# Reshaping a minibinder against a DUF2218 protein

The target is a DUF2218 domain-containing protein from Sphingomonadaceae: MSFVSKAFVSTASGDKYVQQLIKHWSHRFETSYADGEGLVPFSDVASASFTSDPEGIRIVLRTSGAEEAETLRGVIESHLDRFAFREAPLSYTWEDGR

The starting design is an 85-residue minibinder: SEEEEEEFHELSMEIIDIIFEILYDLLMKLKAGEFTEEDERTLNRAYEILEAMREVVDEEAREFTEILLAFVEHIRKLLEEARAQ

This is the structural model for those sequences.
Amino acid sequence: MSFVSKAFVSTASGDKYVQQLIKHWSHRFETSYADGEGLVPFSDVASASFTSDPEGIRIVLRTSGAEEAETLRGVIESHLDRFAFREAPLSYTWEDGR
Amino acid sequence: SEEEEEEFHELSMEIIDIIFEILYDLLMKLKAGEFTEEDERTLNRAYEILEAMREVVDEEAREFTEILLAFVEHIRKLLEEARAQ
């Protein structure tokens, strides 16, 4: 993995949204979920982890490059915003690298 | 055919995206005190489309159809509350 993008999303309902997201994507990917941490392997070179606690969701997106990261950030945001319609839009503060 | 089912799935997801944007805009209008009778007709039409979709879409699209139906109910509840003060 050559590119890492991270975000924190402030929400009191992060545990609920992560569980919904993982359940939804289990139709297409070999997802896993345990102890408030969800993992979505989009491909051999792209994956995302979602870690929730009472303050929100921490997202770690690993991709092959910045262009793929930009695409997958949009996919992640659109899916989370749908689950979070009561408080949408969520605020995503993305930081690249490291 | 599988080709036809994939095409129908993609259309279903496009419709879901469009309806989500419509519902989001309606919610923002409601919060801004700009919600009109025409907006309520739009909300009700979105409801009818979603109800029809839930009977024919695949599992993935159905999950989002159910989410959007819950979104409609949320807007209806807020609208009722706004009218009751």

The site combines helical target residues, notably His24, His27, Asp81, Arg82 and Phe83, with a loop carrying Phe85, Arg86, Ala88 and Pro89. Binder helix 1 lays Asp17, Phe20 and Tyr24 along Arg82 and the loop, while helix 3 runs from Glu60, beside the target's His24, to His74, beside its Phe85. All structures and binding outcomes here are predicted, and none is measured.

## 1. Glu60 to Tyr

With Glu60 changed to Tyr, predicted binding is greatly enhanced. The glutamate rests against target His24 and Arg28. The tyrosine lies against Lys23 and His27, hydrogen bonding to their backbones and to Ser26. The binder shifts, bringing its Met13 onto target His27, while its Asp17 trades a salt bridge with Arg82 for a hydrogen bond to His24. The ring and the new seating probably both contribute. This variant becomes the running best.

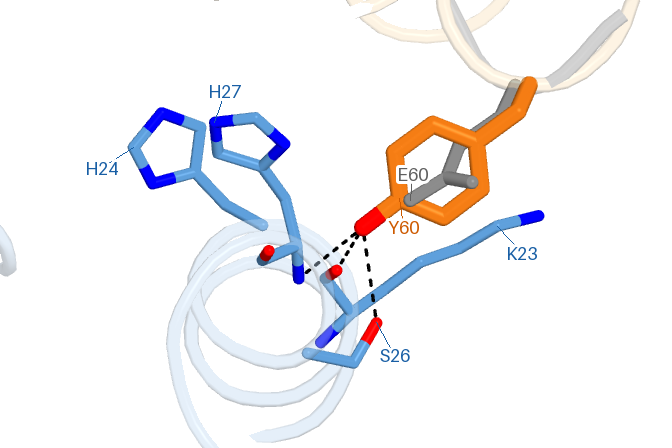
Glu60 to Tyr near target Lys23, His24, Ser26 and His27 (blue), with the old side chain (gray) overlaid on the pose of the new (orange). The close-ups each come from a single predicted structure, whose polar contacts are dashed; some don't hold up in repeat predictions, and the text doesn't count them.

## 2. Phe64 to Tyr, Ala70 to Glu

Consider Phe64 to Tyr with Ala70 to Glu, both in helix 3. They badly hurt predicted binding and are dropped. Tyr64 keeps the phenylalanine's packing and adds hydrogen bonds to the target backbone, and Glu70 pairs with target Arg86, which alanine only grazes. However, binder Ile67 leaves target Phe83, and Tyr60 loses its bond to His27. The extra hydroxyl may disturb a snug fit.

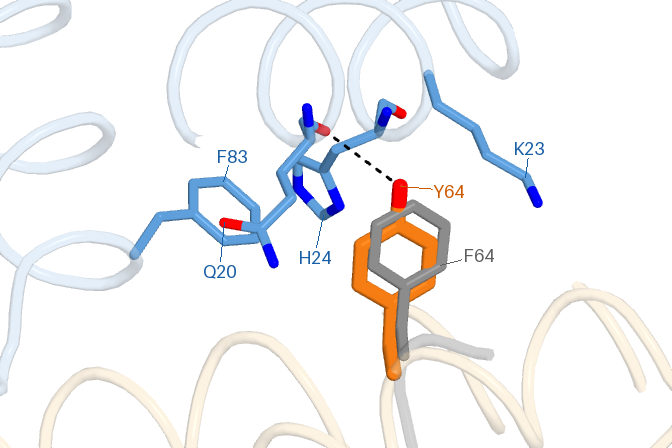
Phe64 to Tyr beside target Gln20, Lys23, His24 and Phe83.

## 3. Tyr24 to Phe, Leu27 to Phe, Lys31 to Gln

Swapped into the running best, Tyr24 to Phe, Leu27 to Phe and Lys31 to Gln severely impair modelled binding and are discarded. Beforehand, these helix 1 residues supply, respectively, a hydrogen bond to target Asp81, packing against Phe85 and a bond to the Ala88 backbone. The variant cannot be placed reliably, so the damage cannot be traced to particular contacts.

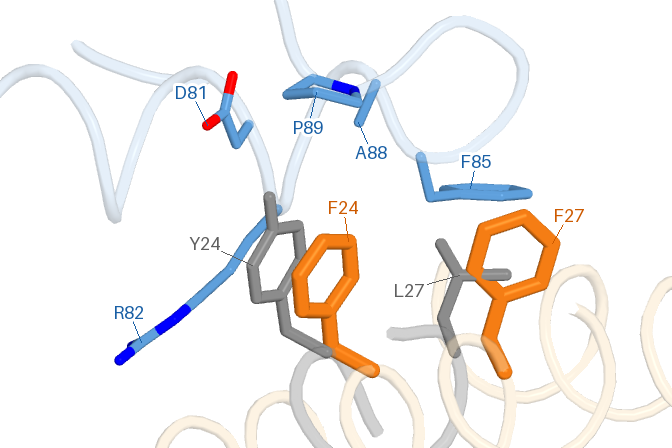
Tyr24 to Phe and Leu27 to Phe, with target Asp81, Arg82, Phe85 and Ala88.

## 4. Asp17 to Glu, Phe20 to Gln

For Asp17 to Glu with Phe20 to Gln, the prediction is essentially unchanged affinity. Residue 17 switches from target His24 and Arg28 to His79, and residue 20 keeps Arg82 but releases Phe83. Binder Tyr24 loses its hydrogen bond, perhaps offset by new packing from Glu10 and Glu21. The running best stands.

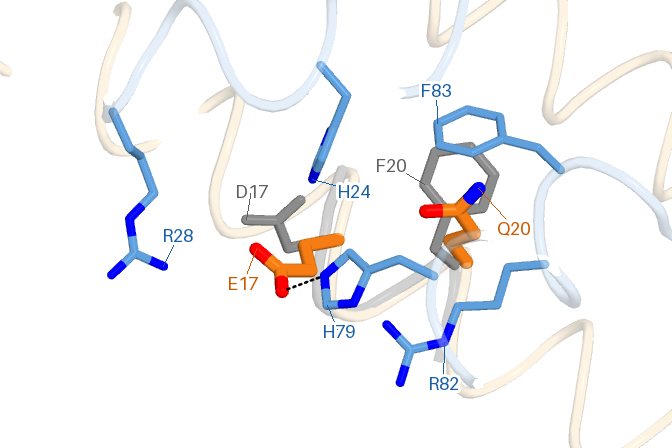
Asp17 to Glu and Phe20 to Gln among target His24, Arg28, His79, Arg82 and Phe83.

## 5. Phe20 to Ile, Tyr24 to Lys

With Phe20 changed to Ile and Tyr24 to Lys, predicted binding is sharply diminished. The two rings cover target Asp81, Arg82, Phe83 and Ala88, whereas neither replacement holds a contact and the binder docks differently. Losing both rings, with a positive charge introduced near Arg82, plausibly unseats helix 1. Neither substitution is kept.

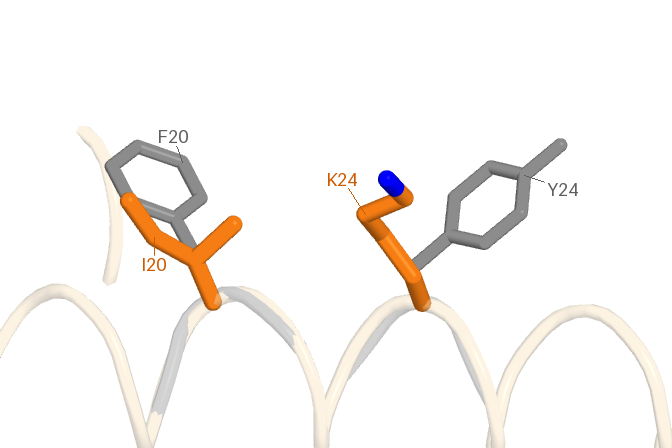
Phe20 to Ile and Tyr24 to Lys, with the old binder overlaid on the new pose.

## 6. Glu14 to Asp, Phe20 to Gln

Take Glu14 to Asp with Phe20 to Gln. This helix 1 pair helps predicted binding and is carried forward. Residue 14 stays off the interface. Gln20 again keeps only target Arg82, binder Glu21 joins it there, and Tyr24 loses its bond to Asp81. Similar changes accompany the neutral variant 4, so the contacts do not readily explain the gain.

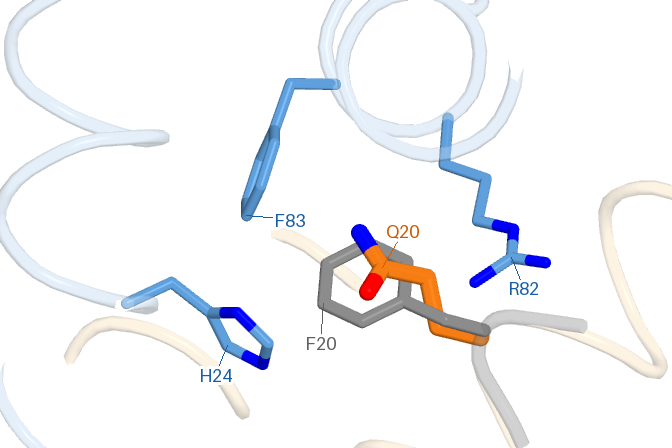
Phe20 to Gln near target His24, Arg82 and Phe83.

## 7. Glu10 to Asn, Thr42 to Arg, Ala70 to Glu

Introduced together, Glu10 to Asn, Thr42 to Arg and Ala70 to Glu boost modelled binding, and all three join the running best. Residue 10 gives up a hydrogen bond to target His27, and residue 42, in helix 2, stays clear of the target. Glu70 turns a glancing contact into a salt bridge with target Arg86. That is the likeliest benefit, though it is not isolated, and it points suspicion at Tyr64 in variant 2.

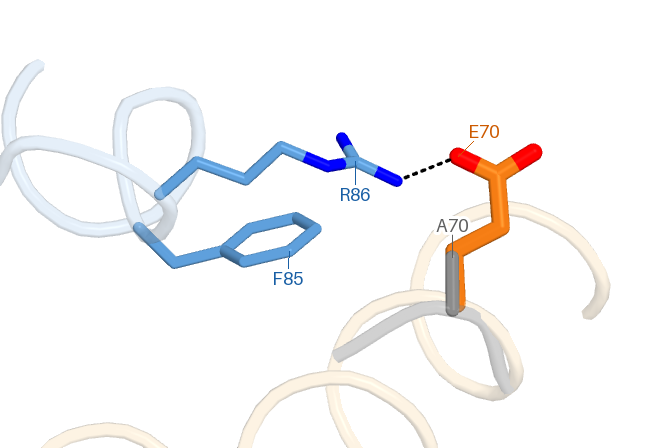
Ala70 to Glu beside target Phe85 and Arg86.

## 8. Asn10 to Arg, Tyr60 to Glu, Phe64 to His

For Asn10 to Arg, Tyr60 to Glu and Phe64 to His, the prediction is a large loss of affinity. Arg10 finds no partner, and Glu60 exchanges the tyrosine's hydrogen bonds for a salt bridge to target Arg28. His64 retains target His24 and Phe83 but leaves Lys23 for Arg82. The pose shifts, pulling binder His9 and Met13 off target His27. Making both helix 3 positions more polar may loosen the seating, and the set is rejected.

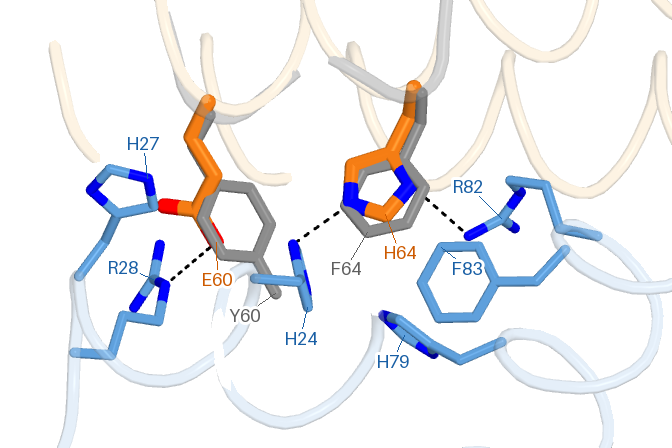
Tyr60 to Glu and Phe64 to His, overlaid in the new pose near target His24, Arg28, Arg82 and Phe83.

## 9. Asp17 to Glu, Tyr60 to Glu

With Asp17 and Tyr60 both changed to Glu, predicted binding is preserved, and the running best stays. Glu17 leans on target His24 where aspartate forms a hydrogen bond, and Glu60 retains only Lys23. The contacts do not explain this tolerance, but the tyrosine is evidently dispensable in some settings.

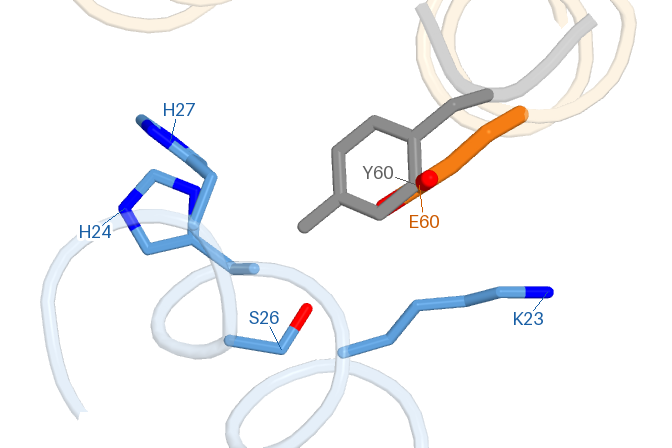
Tyr60 to Glu beside target Lys23, His24, Ser26 and His27.

## 10. Arg45 to Glu

Now consider Arg45 to Glu. It makes no real difference to predicted binding and is not retained. Neither side chain engages the target from helix 2, which presumably makes the charge reversal harmless.

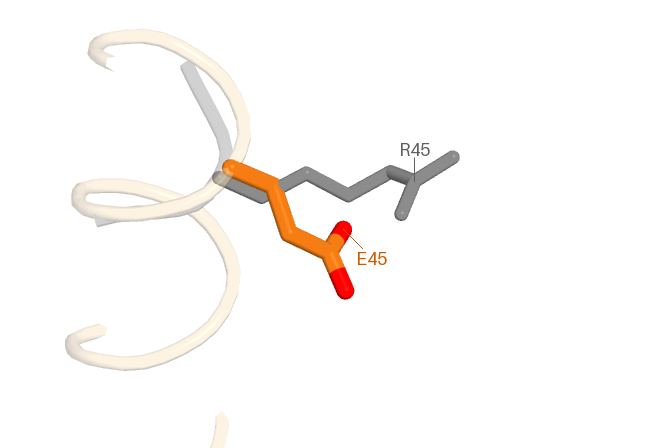
Arg45 to Glu, with no target residue nearby.

## 11. Leu11 to Ala

Placed in the running best, Leu11 to Ala leaves modelled binding about the same. This helix 1 position has no lasting target contact at either size, and leucine stays.

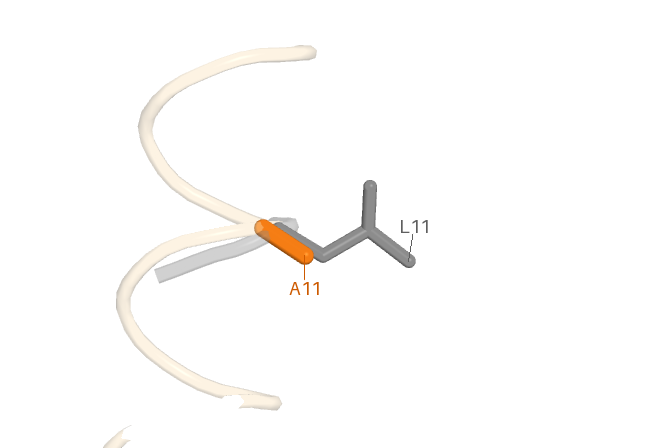
Leu11 to Ala, with no target residue in range.

## 12. Asp17 to Glu, Glu21 to Gly

For Asp17 to Glu with Glu21 to Gly, the predicted outcome is a loss of affinity. Residue 17 moves from target His24 to His79, glycine forfeits the salt bridge to Arg82, and binder Tyr60 loses His27. Since Glu17 appears in two neutral variants, glycine is the stronger suspect, removing a charge and possibly weakening the helix. The pair is dropped.

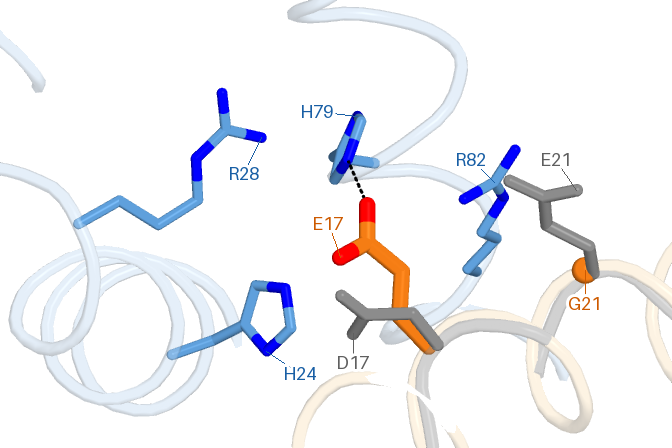
Asp17 to Glu and Glu21 to Gly near target His24, Arg28, His79 and Arg82.

## 13. Asn10 to Glu

With Asn10 returned to Glu, expected binding is preserved, despite fuller contact with target His27. Asparagine stays, though it probably contributes little to the gain in variant 7.

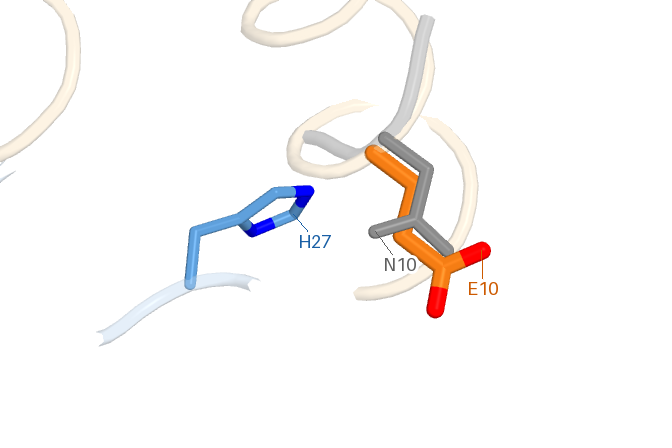
Asn10 to Glu beside target His27.

## 14. Glu5 to Lys, Glu6 to Arg

Take Glu5 to Lys with Glu6 to Arg. They do not appreciably change predicted binding and are left out. Both positions lie early in helix 1, off the interface with either charge.

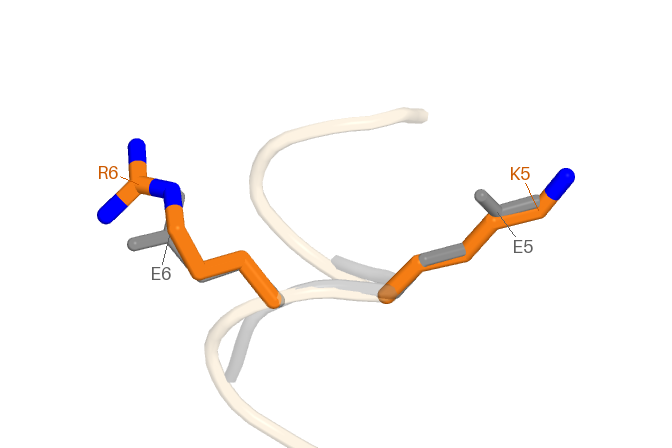
Glu5 to Lys and Glu6 to Arg, with no target residue nearby.

## 15. Lys31 to Ile, Tyr60 to Phe, Glu63 to Arg

Swapped in together, Lys31 to Ile, Tyr60 to Phe and Glu63 to Arg strongly impair predicted binding and are discarded. The bond to target Ala88 and the salt bridge to Lys23 vanish, and the binder adopts another pose, with Phe60 over by target Arg82 and Phe85. Removing several polar anchors at once likely costs the binder its orientation.

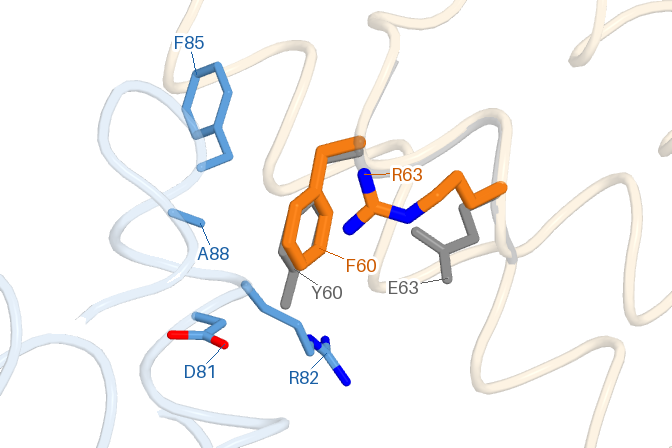
Tyr60 to Phe and Glu63 to Arg, overlaid in the new pose near target Asp81, Arg82, Phe85 and Ala88.

## 16. Thr65 to Val

For Thr65 to Val, computed affinity is about unchanged. Although it neighbours the binder's Phe64 in helix 3, this position makes no persistent target contact with or without its hydroxyl. Threonine stays.

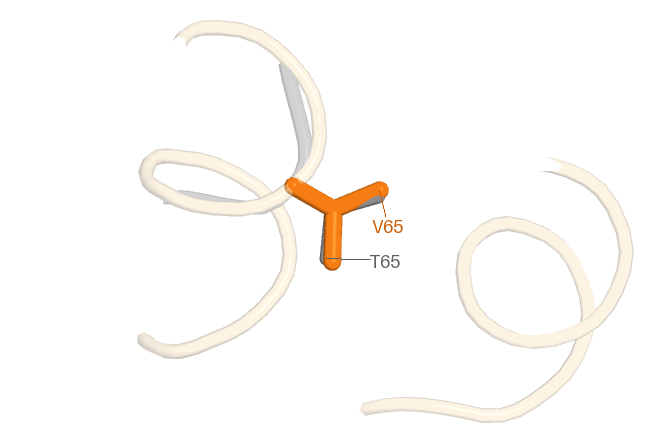
Thr65 to Val, with no target residue close by.

## 17. Gln20 to Phe, Arg45 to Glu, Tyr60 to Glu

With Gln20 changed to Phe, Arg45 to Glu and Tyr60 to Glu, predicted binding is diminished. Phe20 regains target Phe83, and residue 45 remains uninvolved. Glu60 still reaches target Lys23 and His27 but lacks the tyrosine's wider hydrogen bonding, while binder Glu21 and Glu63 lose packing. These losses seem to outweigh the restored ring, and the set is not adopted.

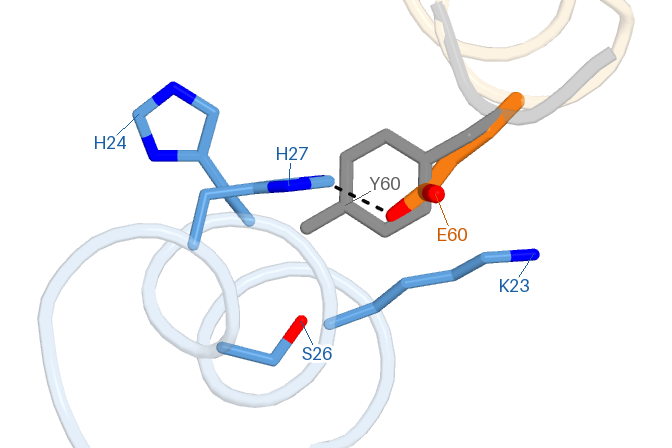
Tyr60 to Glu near target Lys23, His24, Ser26 and His27.

## What the target wants

The overall best is variant 7, predicted to bind far better than the start, with a confidently modelled interface. It carries Glu10 to Asn, Glu14 to Asp, Phe20 to Gln, Thr42 to Arg, Glu60 to Tyr and Ala70 to Glu: SEEEEEEFHNLSMDIIDIIQEILYDLLMKLKAGEFTEEDERRLNRAYEILEAMREVVDEYAREFTEILLEFVEHIRKLLEEARAQ

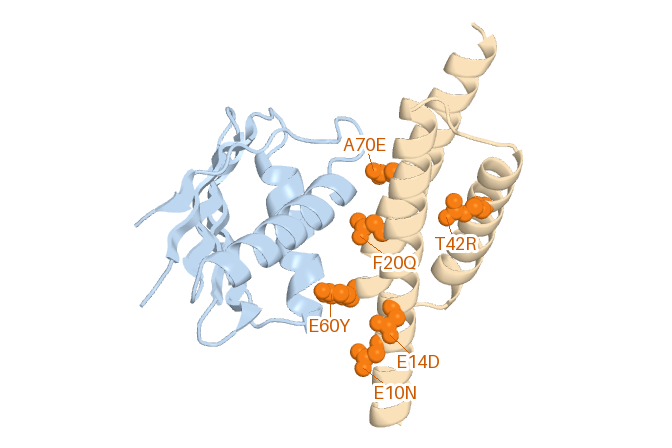
The final complex, with the target pale blue, the binder pale orange and substituted side chains as orange spheres.

The predictions favor a hydrophobic stripe on helix 3, with Phe64, Ile67 and Phe71 covering the target's Phe83 and Phe85, bordered by acids at 63 and 70 that meet its Lys23 and Arg86. Tyrosine at 60, combining packing with backbone hydrogen bonds, gives the only isolated gain, although one glutamate variant holds level without it.

On helix 1, the models favor Gln20 and an acidic residue 21 against target Arg82, with Tyr24, Leu27 and Lys31 holding the loop. They tolerate the tested substitutions at 5, 6, 10, 11, 45 and 65. They disfavor combinations that make 64 more polar, put glycine at 21, replace Tyr24, or remove the polar anchors at 31, 60 and 63 together.